# Side-chain swaps in an antibody against a Desulfovibrio protein

The starting design was an antibody Fv with no reliably predicted position on its target, a putative DNA-binding protein from Desulfovibrio sp. TomC. All structures and outcomes here were computed, and none was confirmed by experiment.

Target: MEPVIRRHALVGIDRARATLDGGQLYALDIVPEGLVLIRVMVDTGAQRYVLQPENGQPPRHYPFASSGLTSLGRVVWVIQEL

Starting design: VH: EVQLVESGGGLVQPGGSLRLSCATSGYTSDFYYIHWVRQAPGKGLEWVASIMNLIDKTNYNQRFKGRFTISLDKSKRTAYLQMNSLRAEDTAVYYCASRQGSIFQYWGQGTLVTVSS VL: DIQMTQSPSSLSASVGDRVTITCRASQSLSYNGRNYLHWYQQKPGKAPKVLISYASSLQSGVPSRFSGSGSGTDFTLTISSLQPEDFATYYCQHNYGSVATFGQGTKVEIK

The predicted pose of the binder on its target:
């Protein structure tokens, strides 16, 4: 349905918590896409991160050692109109 | 909705300096890039520089590194392109454009910079 | 790093013609099943406007006579029946993170 974070939302990023933990929402700089806010899942069996969009777009996969993904920090609050 | 308005273009002599402004309105997301893209008369689009709002990370086309500086004043919601040591080949319309993700969705109408004696 | 070459650089066509423009990249623009190649239209004196995103996704409000195809290094923009308002310059475009690259453009002129 609608994304968790709407287009005009304000979000708070904790840059000190950039380590990617499963199930959390992060600000990432990923190639080639650029800046995204996205939920990160960890697939330890495949040794990769799975980036899961909230709006039904296909997930993206990055090996743990990938140089194409930079974590900018964990989303820790959201302010938006409902 | 989101609007970008460039200003600060004009006539400048070779070797001179000029600062362009890109005022933004109607858009308040912290998660976007502002880019400068230029177009010389009769020529194609050429990317100049970008700044990421969240962390002020900048990137430059190698051709302009050292002469052009992009910056962002978040309180005024205005990006700047400082252009130094201008040359005749820098004559162009300068656009600012905004994207979140991969698409340049929003563009200004451009500001003309003419570098001529 | 990535170079993109459009063909042709210009063309003359009549209203009603089928027009095909190609964009070739120096390396693959496909990542995780998505093609990071976008098409823009620019009319004289105006800023560019996005037509097609991710190689084939038509933007809202863009007429269905526009279509995009291709993957990897080779991409095509097609106008199935050229209209008077379609005489413009067309650009392919790719981002690699915060760095952007445009093709040199294809000018479509009235014959």
């Amino acid at each position: 349905m609608e994304p968790v974070i709407r287009r005009h939302a304000l979000v708070g990023i904790d840059r000190a918590r950039a380590t990617l933990d499963g199930g959390q929402l992060y600000a990432l700089d990923i190639v080639p896409e650029g800046l995204v806010l996205i939920r990160v899942m960890v697939d330890t069996g495949a040794q990769r991160y799975v980036l899961q969009p909230e709006n039904g777009q296909p997930p993206r996969h990055y090996p743990f050692a990938s140089s194409g993904l930079t974590s900018l920090g964990r989303v820790v609050w959201v302010i938006q109109e409902l | 909705e989101v609007q970008l308005v460039e200003s600060g273009g004009g006539l400048v002599q070779p070797g001179g300096s000029l600062r362009l402004s890109c005022a933004t309105s109607g858009y308040t997301s912290d998660f976007y890039y502002i880019h400068w893209v230029r177009q010389a008369p009769g020529k194609g689009l050429e990317w100049v520089a970008s700044i990421m709002n969240l962390i002020d990370k900048t990137n430059y086309n190698q051709r302009f590194k050292g002469r052009f500086t992009i910056s962002l004043d978040k309180s005024k919601r205005t990006a700047y392109l400082q252009m130094n040591s201008l040359r005749a080949e820098d004559t162009a319309v300068y656009y600012c454009a905004s994207r979140q993700g991969s698409i340049f969705q929003y563009w200004g109408q451009g500001t003309l910079v003419t570098v001529s004696s | 790093d990535i170079q993109m070459t459009q063909s042709p650089s210009s063309l003359s066509a009549s209203v009603g013609d089928r027009v095909t423009i190609t964009c070739r990249a120096s390396q693959s623009l496909s990542y995780n099943g998505r093609n990071y190649l976008h098409w823009y239209q620019q009319k004289p004196g105006k800023a560019p406007k996005v037509l097609i995103s991710y190689a084939s996704s038509l933007q809202s409000g863009v007429p269905s006579r526009f279509s995009g195809s291709g993957s990897g290094t080779d991409f095509t923009l097609t106008i199935s029946s050229l209209q008077p308002e379609d005489f413009a310059t067309y650009y392919c475009q790719h981002n690699y993170g915060s760095v952007a690259t445009f093709g040199q453009g294809t000018k479509v002129e009235i014959k």

HC and LC mark the antibody's heavy and light chains, each numbered sequentially. Every design was made from the template, the best design up to that point. Without a dependable pose, the starting residues could not be assigned target contacts.

## HC I55->W / LC R34->Y / LC Y36->L

The first design enlarged an isoleucine in CDR-H2, while CDR-L1 lost a charge and exchanged one ring position for another. With these swaps in place, the target was predicted to be engaged worse than by the template. No clear pose emerged to explain why.

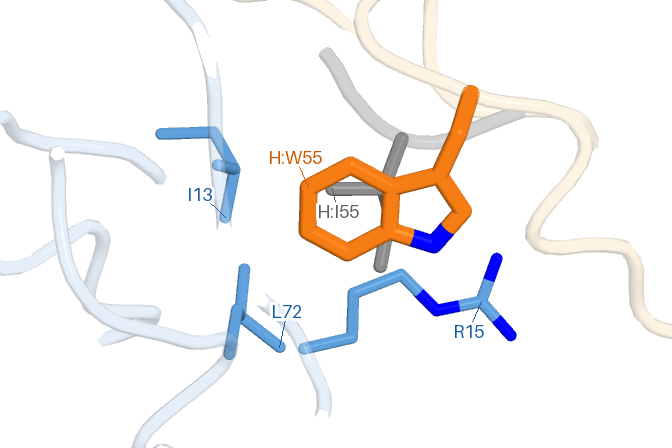
HC I55->W is overlaid near target I13, R15 and L72, with the old side chain gray, the new one orange and target residues blue. Throughout, dashed lines are the polar contacts of just the one model drawn; the text follows the consensus of the predictions, so the two can differ.

## HC K57->Y

A flexible, positive lysine in CDR-H2 became a neutral aromatic. The predicted effect was weaker binding. The tyrosine's partners could not be identified.

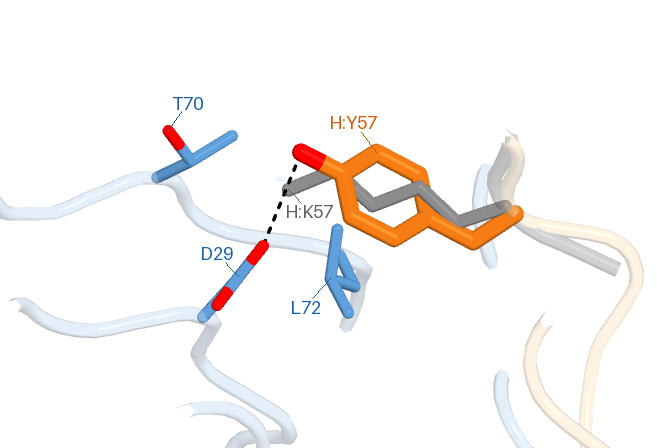
HC K57->Y is overlaid near target D29, T70 and L72.

## LC V99->R

A small hydrophobic residue in CDR-L3 gave way to a long, charged one. Predicted binding appeared about the same, and the pose remained uncertain. The swap was not kept.

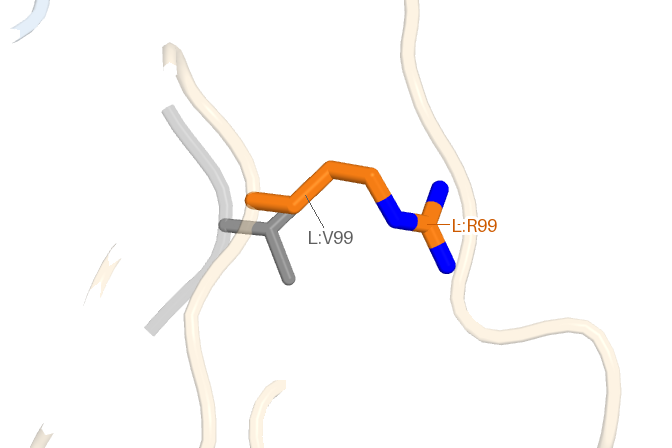
LC V99->R is shown with no target residue close enough to draw.

## HC Y33->Q

Glutamine replaced a CDR-H1 tyrosine, removing the ring but retaining the ability to form hydrogen bonds. The modelled design engaged the target worse than the template did, with no trustworthy contacts to suggest a cause.

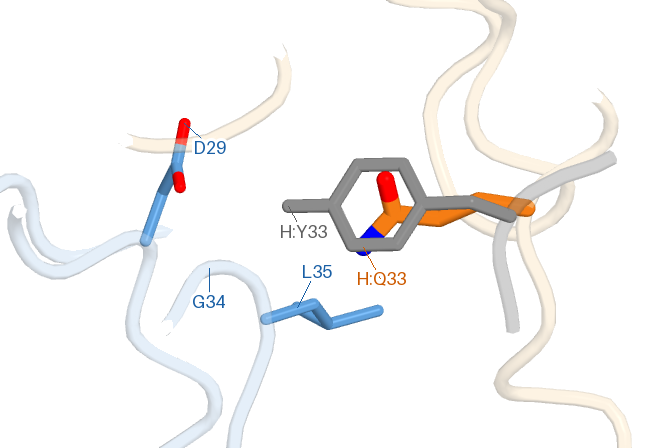
HC Y33->Q is shown beside target D29, G34 and L35.

## HC D30->Y / LC Y31->D / LC Y36->D

CDR-H1 traded an acid for a ring, and two CDR-L1 tyrosines made the opposite trade. The expected effect was weaker binding. Losing the LC rings may have cost packing surface, although the pose was unresolved.

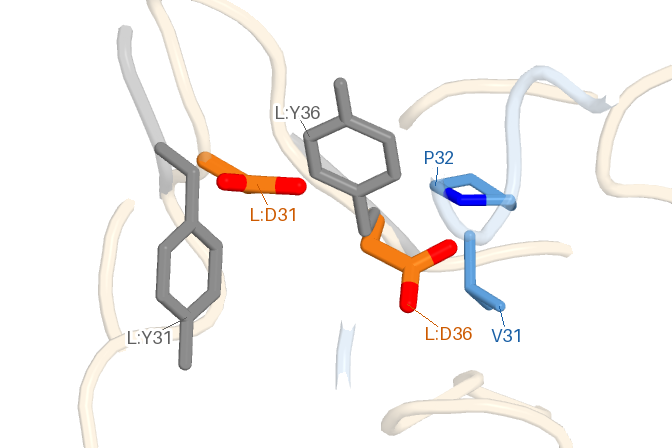
LC Y31->D / LC Y36->D is overlaid near target V31 and P32.

## HC R99->S / LC Y31->L / LC Y36->L

The same LC tyrosines became leucines, while a CDR-H3 arginine shrank to serine. Computed binding appeared diminished, again without a settled pose. Hydrophobic bulk may have been a poor substitute for tyrosine, but the lost arginine could equally have been responsible.

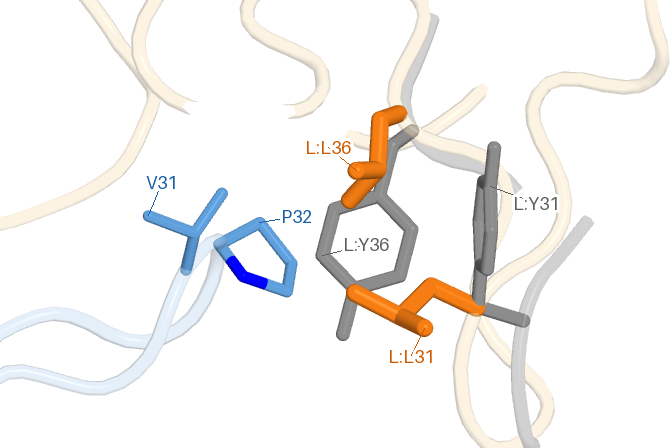
LC Y31->L / LC Y36->L is overlaid near target V31 and P32.

## LC Y54->H

A CDR-L2 tyrosine became the smaller, more polar histidine. With this swap, predicted engagement fell below the template's. The structure was too uncertain to supply a reason.

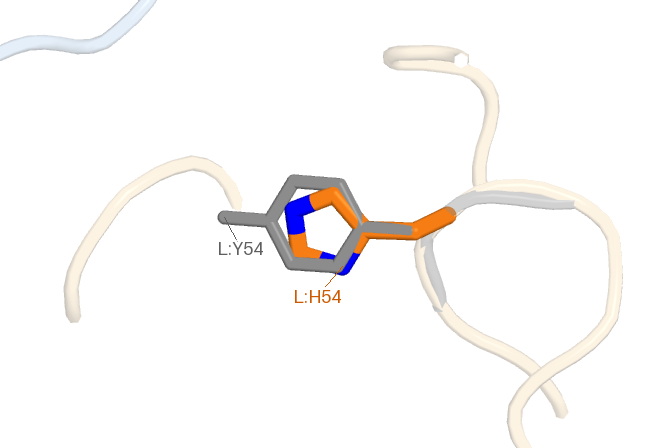
LC Y54->H is overlaid with no target residue within drawing range.

## HC Y33->K / HC K57->R / LC Y31->R / LC Y36->R

Three tyrosines in CDR-H1 and CDR-L1 became basic residues, and the CDR-H2 lysine became arginine. The computed result was weaker binding. No firm pose distinguished the cost of lost rings from that of added charge.

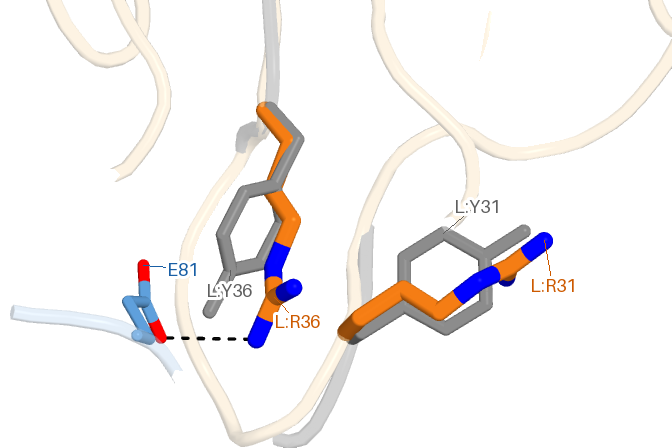
LC Y31->R / LC Y36->R is overlaid near target E81.

## HC R99->L / LC Y54->F / LC G97->R

CDR-H3 lost a charge, CDR-L2 lost a hydroxyl, and a CDR-L3 glycine became arginine. Modelled binding appeared essentially unaffected, so the template stayed. With neither design securely placed, this said little about what a formed interface would tolerate.

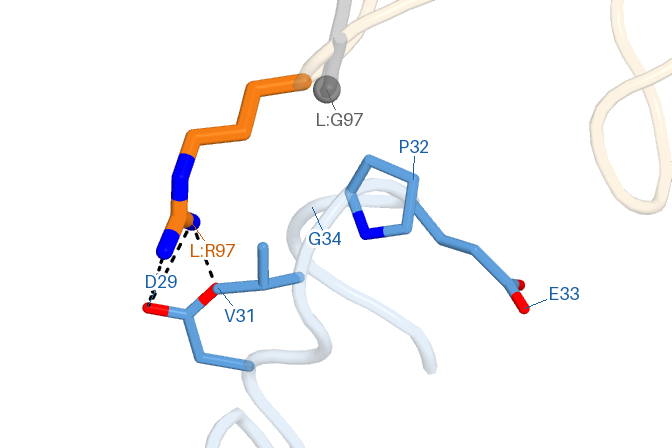
LC G97->R is overlaid near target D29, V31, P32, E33 and G34.

## HC Y33->F

This swap removed only the hydroxyl of the CDR-H1 tyrosine. The target was predicted to be engaged less well than by the template. The pose stayed undefined, but on this background neither a bare ring nor the earlier glutamine seemed to replace tyrosine.

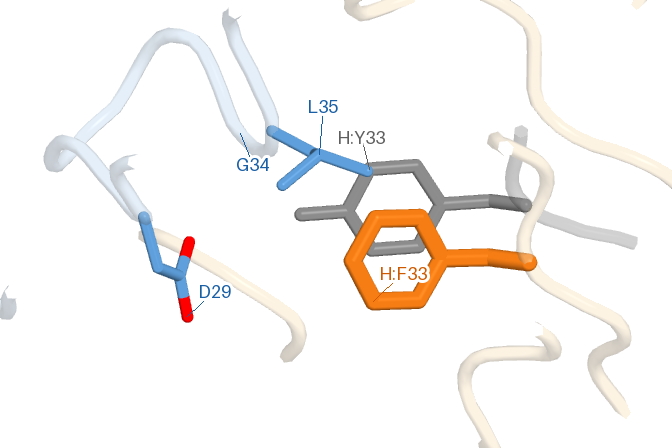
HC Y33->F is shown beside target D29, G34 and L35.

## HC I55->K / LC R34->T / LC Y36->W / LC Y96->K

Lysines entered CDR-H2 and CDR-L3, while CDR-L1 received a small polar residue and a larger ring. The expected effect was weaker binding. No dependable contacts singled out a swap, and the starting design remained the template.

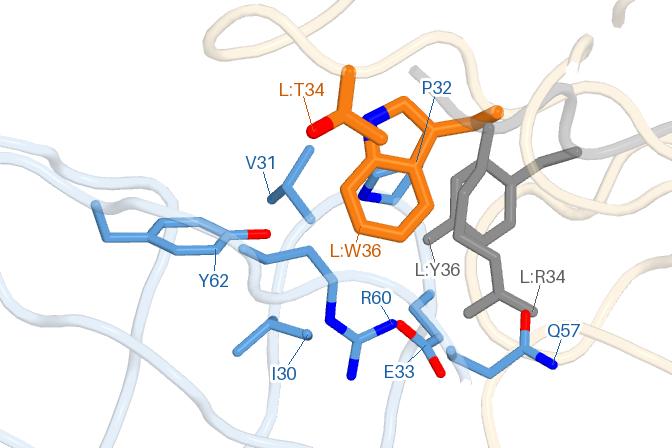
LC R34->T / LC Y36->W is shown with target residues including V31, P32, E33 and R60.

## HC T28->V / HC M52->L / HC K57->Y / HC Q100->E

A CDR-H1 threonine became nonpolar, CDR-H2 received leucine and tyrosine, and a CDR-H3 amide became an acid. In their presence, predicted binding appeared greatly enhanced, and this design became the template.

The antibody now had a defined pose. HC V28 lay against target H8, and HC L52 against target L35. HC Y57 hydrogen-bonded to target D29 and rested on target D29 and L72, while HC E100 formed a salt bridge with target R7. Nonpolar packing combined with specific polar pairs plausibly fixed the orientation. No single swap could be credited, and HC K57->Y had been unfavorable alone, so its value apparently depended on its companions.

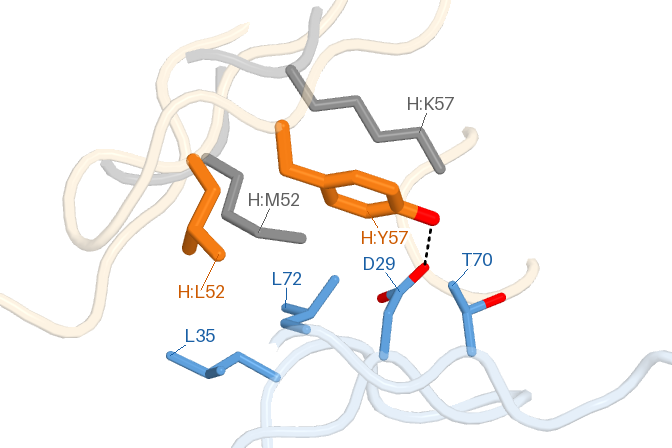
HC M52->L / HC K57->Y is shown with target D29, L35, T70 and L72.

## HC I55->V

In the new template, HC I55 of CDR-H2 touched target I13, R15 and L72. With valine, one carbon smaller, the target was predicted to be engaged better, and the swap was carried forward.

Valine kept the same partners. Elsewhere, the HC V28 backbone gained a hydrogen bond to target H8, and HC Y57 reached target T70. The smaller branched residue may have let the heavy chain settle more closely.

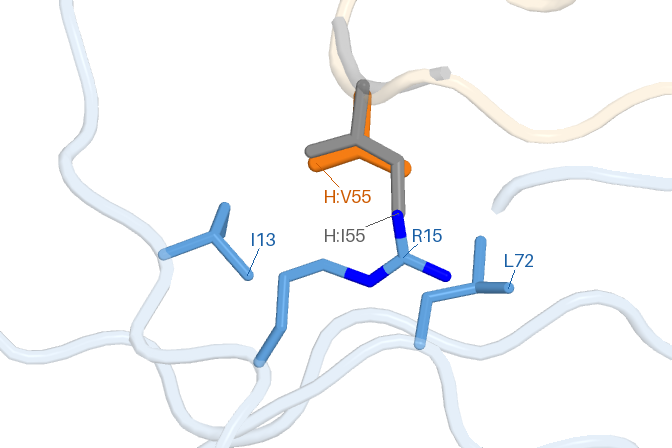
HC I55->V is shown against target I13, R15 and L72.

## HC L52->Y

The CDR-H2 leucine that rested on target L35 became tyrosine. The predicted effect was much weaker binding, and the template was retained.

The defined pose disappeared. A long, rigid ring with a polar tip probably could not fit where the two leucines had met.

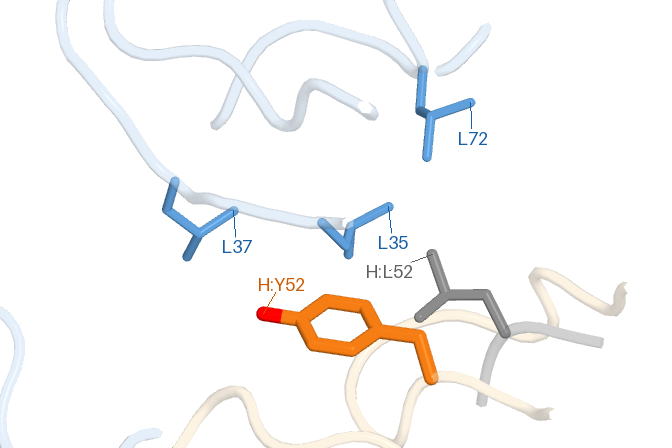
HC L52->Y is shown near target L35, L37 and L72.

## HC Y33->K / HC E100->N / LC S98->E

HC Y33 had covered target G34 and L35 and hydrogen-bonded to target D29 and the L35 backbone. HC E100 had paired with target R7, while LC S98 in CDR-L3 only grazed target D29. With all three replaced, computed binding appeared sharply diminished, and the design was set aside.

The pose shifted. HC K33 hydrogen-bonded to the target backbone at E33 and L35, as did LC E98 at L35, but HC N100 merely brushed target N55 and Q57. HC V28 lost target H8, HC S29 lost its bond to the target R7 backbone, and LC R34 approached the similarly charged target R60. New packing on target L37 and P32 did not compensate. Losing the salt bridge and introducing an acid near target D29 may both have displaced the antibody.

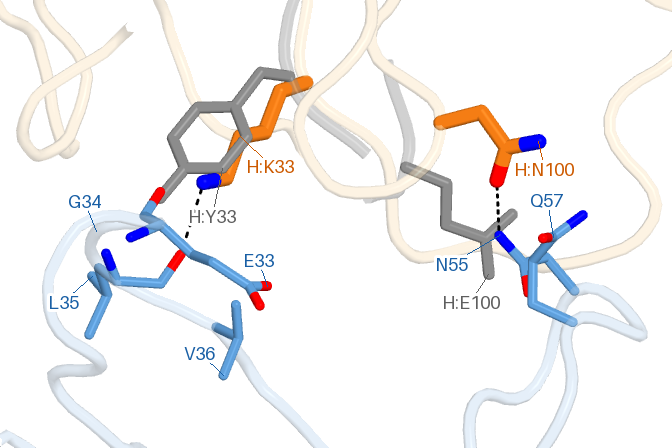
HC Y33->K / HC E100->N is overlaid near target residues including E33, L35, N55 and Q57.

## HC Y33->S / LC Q59->E / LC V99->R

Serine replaced the HC tyrosine that touched target D29, G34 and L35. LC Q59 in CDR-L2 and LC V99 in CDR-L3 had no consistent target partners. With these swaps, the modelled design engaged the target better than the template did and took its place.

None of the new residues held a lasting contact, and HC S29 lost its bond to the target R7 backbone. However, LC S98 gained a hydrogen bond to target D29, perhaps because the departing tyrosine freed that acid. The contacts explained the gain only partly, and the swaps were not separated on this template.

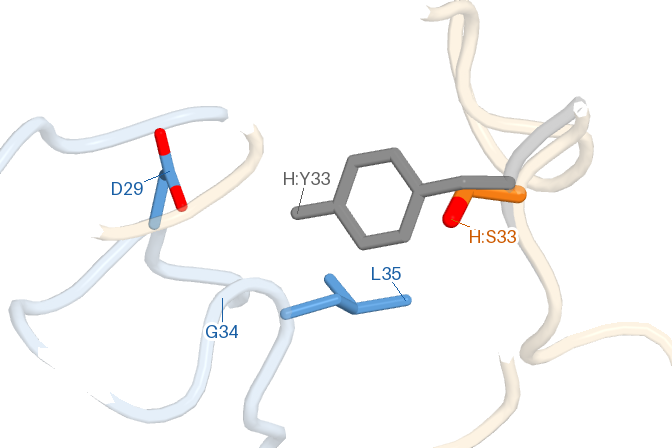
HC Y33->S is shown beside target D29, G34 and L35.

## LC G97->L

This CDR-L3 glycine shared a backbone-to-backbone hydrogen bond with target P32. With leucine, the expected effect was far weaker binding, so glycine stayed.

No reliable pose survived. A side chain probably obstructed the close approach or disfavored the loop's shape. Arginine had seemed tolerable here, but only alongside other swaps and on a template with no defined pose to lose.

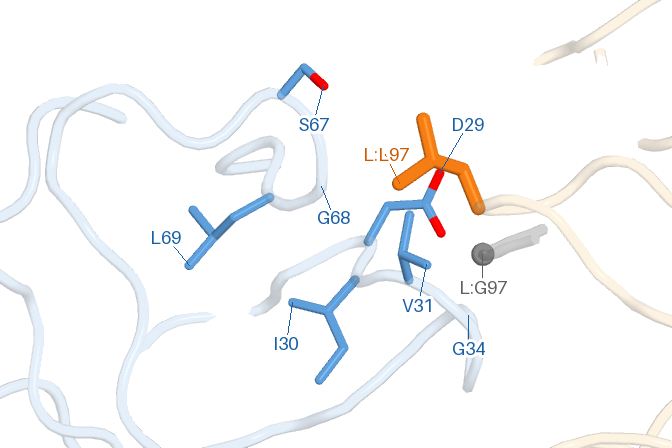
LC G97->L is shown with target residues including D29, I30, V31 and S67.

## The final design and the target's preferences

The best design carried HC T28->V / Y33->S / M52->L / I55->V / K57->Y / Q100->E and LC Q59->E / V99->R. It had a confidently modelled interface and was predicted to bind far better than the start.

Final design: VH: EVQLVESGGGLVQPGGSLRLSCATSGYVSDFYSIHWVRQAPGKGLEWVASILNLVDYTNYNQRFKGRFTISLDKSKRTAYLQMNSLRAEDTAVYYCASREGSIFQYWGQGTLVTVSS VL: DIQMTQSPSSLSASVGDRVTITCRASQSLSYNGRNYLHWYQQKPGKAPKVLISYASSLESGVPSRFSGSGSGTDFTLTISSLQPEDFATYYCQHNYGSRATFGQGTKVEIK

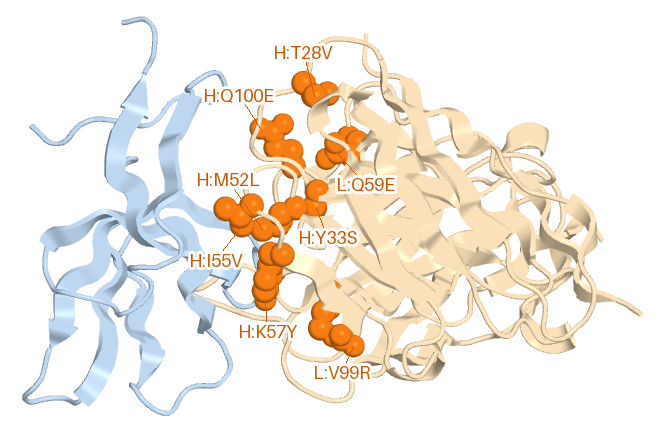
The final complex is shown with the target pale blue, the antibody pale orange and the changed side chains as orange spheres.

The predictions favored nonpolar cover for the target's strand residues V11, I13, L35, L37 and L72, supplied by HC F31, L52, L54 and V55. Size mattered, with leucine preferred to tyrosine at HC 52 and valine to isoleucine at HC 55. Aromatic rings at LC Y31, Y36 and Y96 covered the target loop from V31 to E33.

Polar partners completed the favored interface. The acid HC E100 met target R7, and the hydroxyl-bearing HC Y57 and LC S98 hydrogen-bonded to target D29. LC Y36 bonded to target E33, HC R99 to that residue's backbone, and the HC D56 backbone to target R15. Glycine at LC 97 allowed a backbone bond with target P32.

The predictions most clearly disfavored added bulk at HC 52 and LC 97 in the formed interface. Combinations that removed the CDR-L1 tyrosines or the HC 100 acid also fared poorly. Tyrosine at HC 57 and the loss of tyrosine at HC 33 were favored only in particular combinations, so each had to be judged with the residues around it.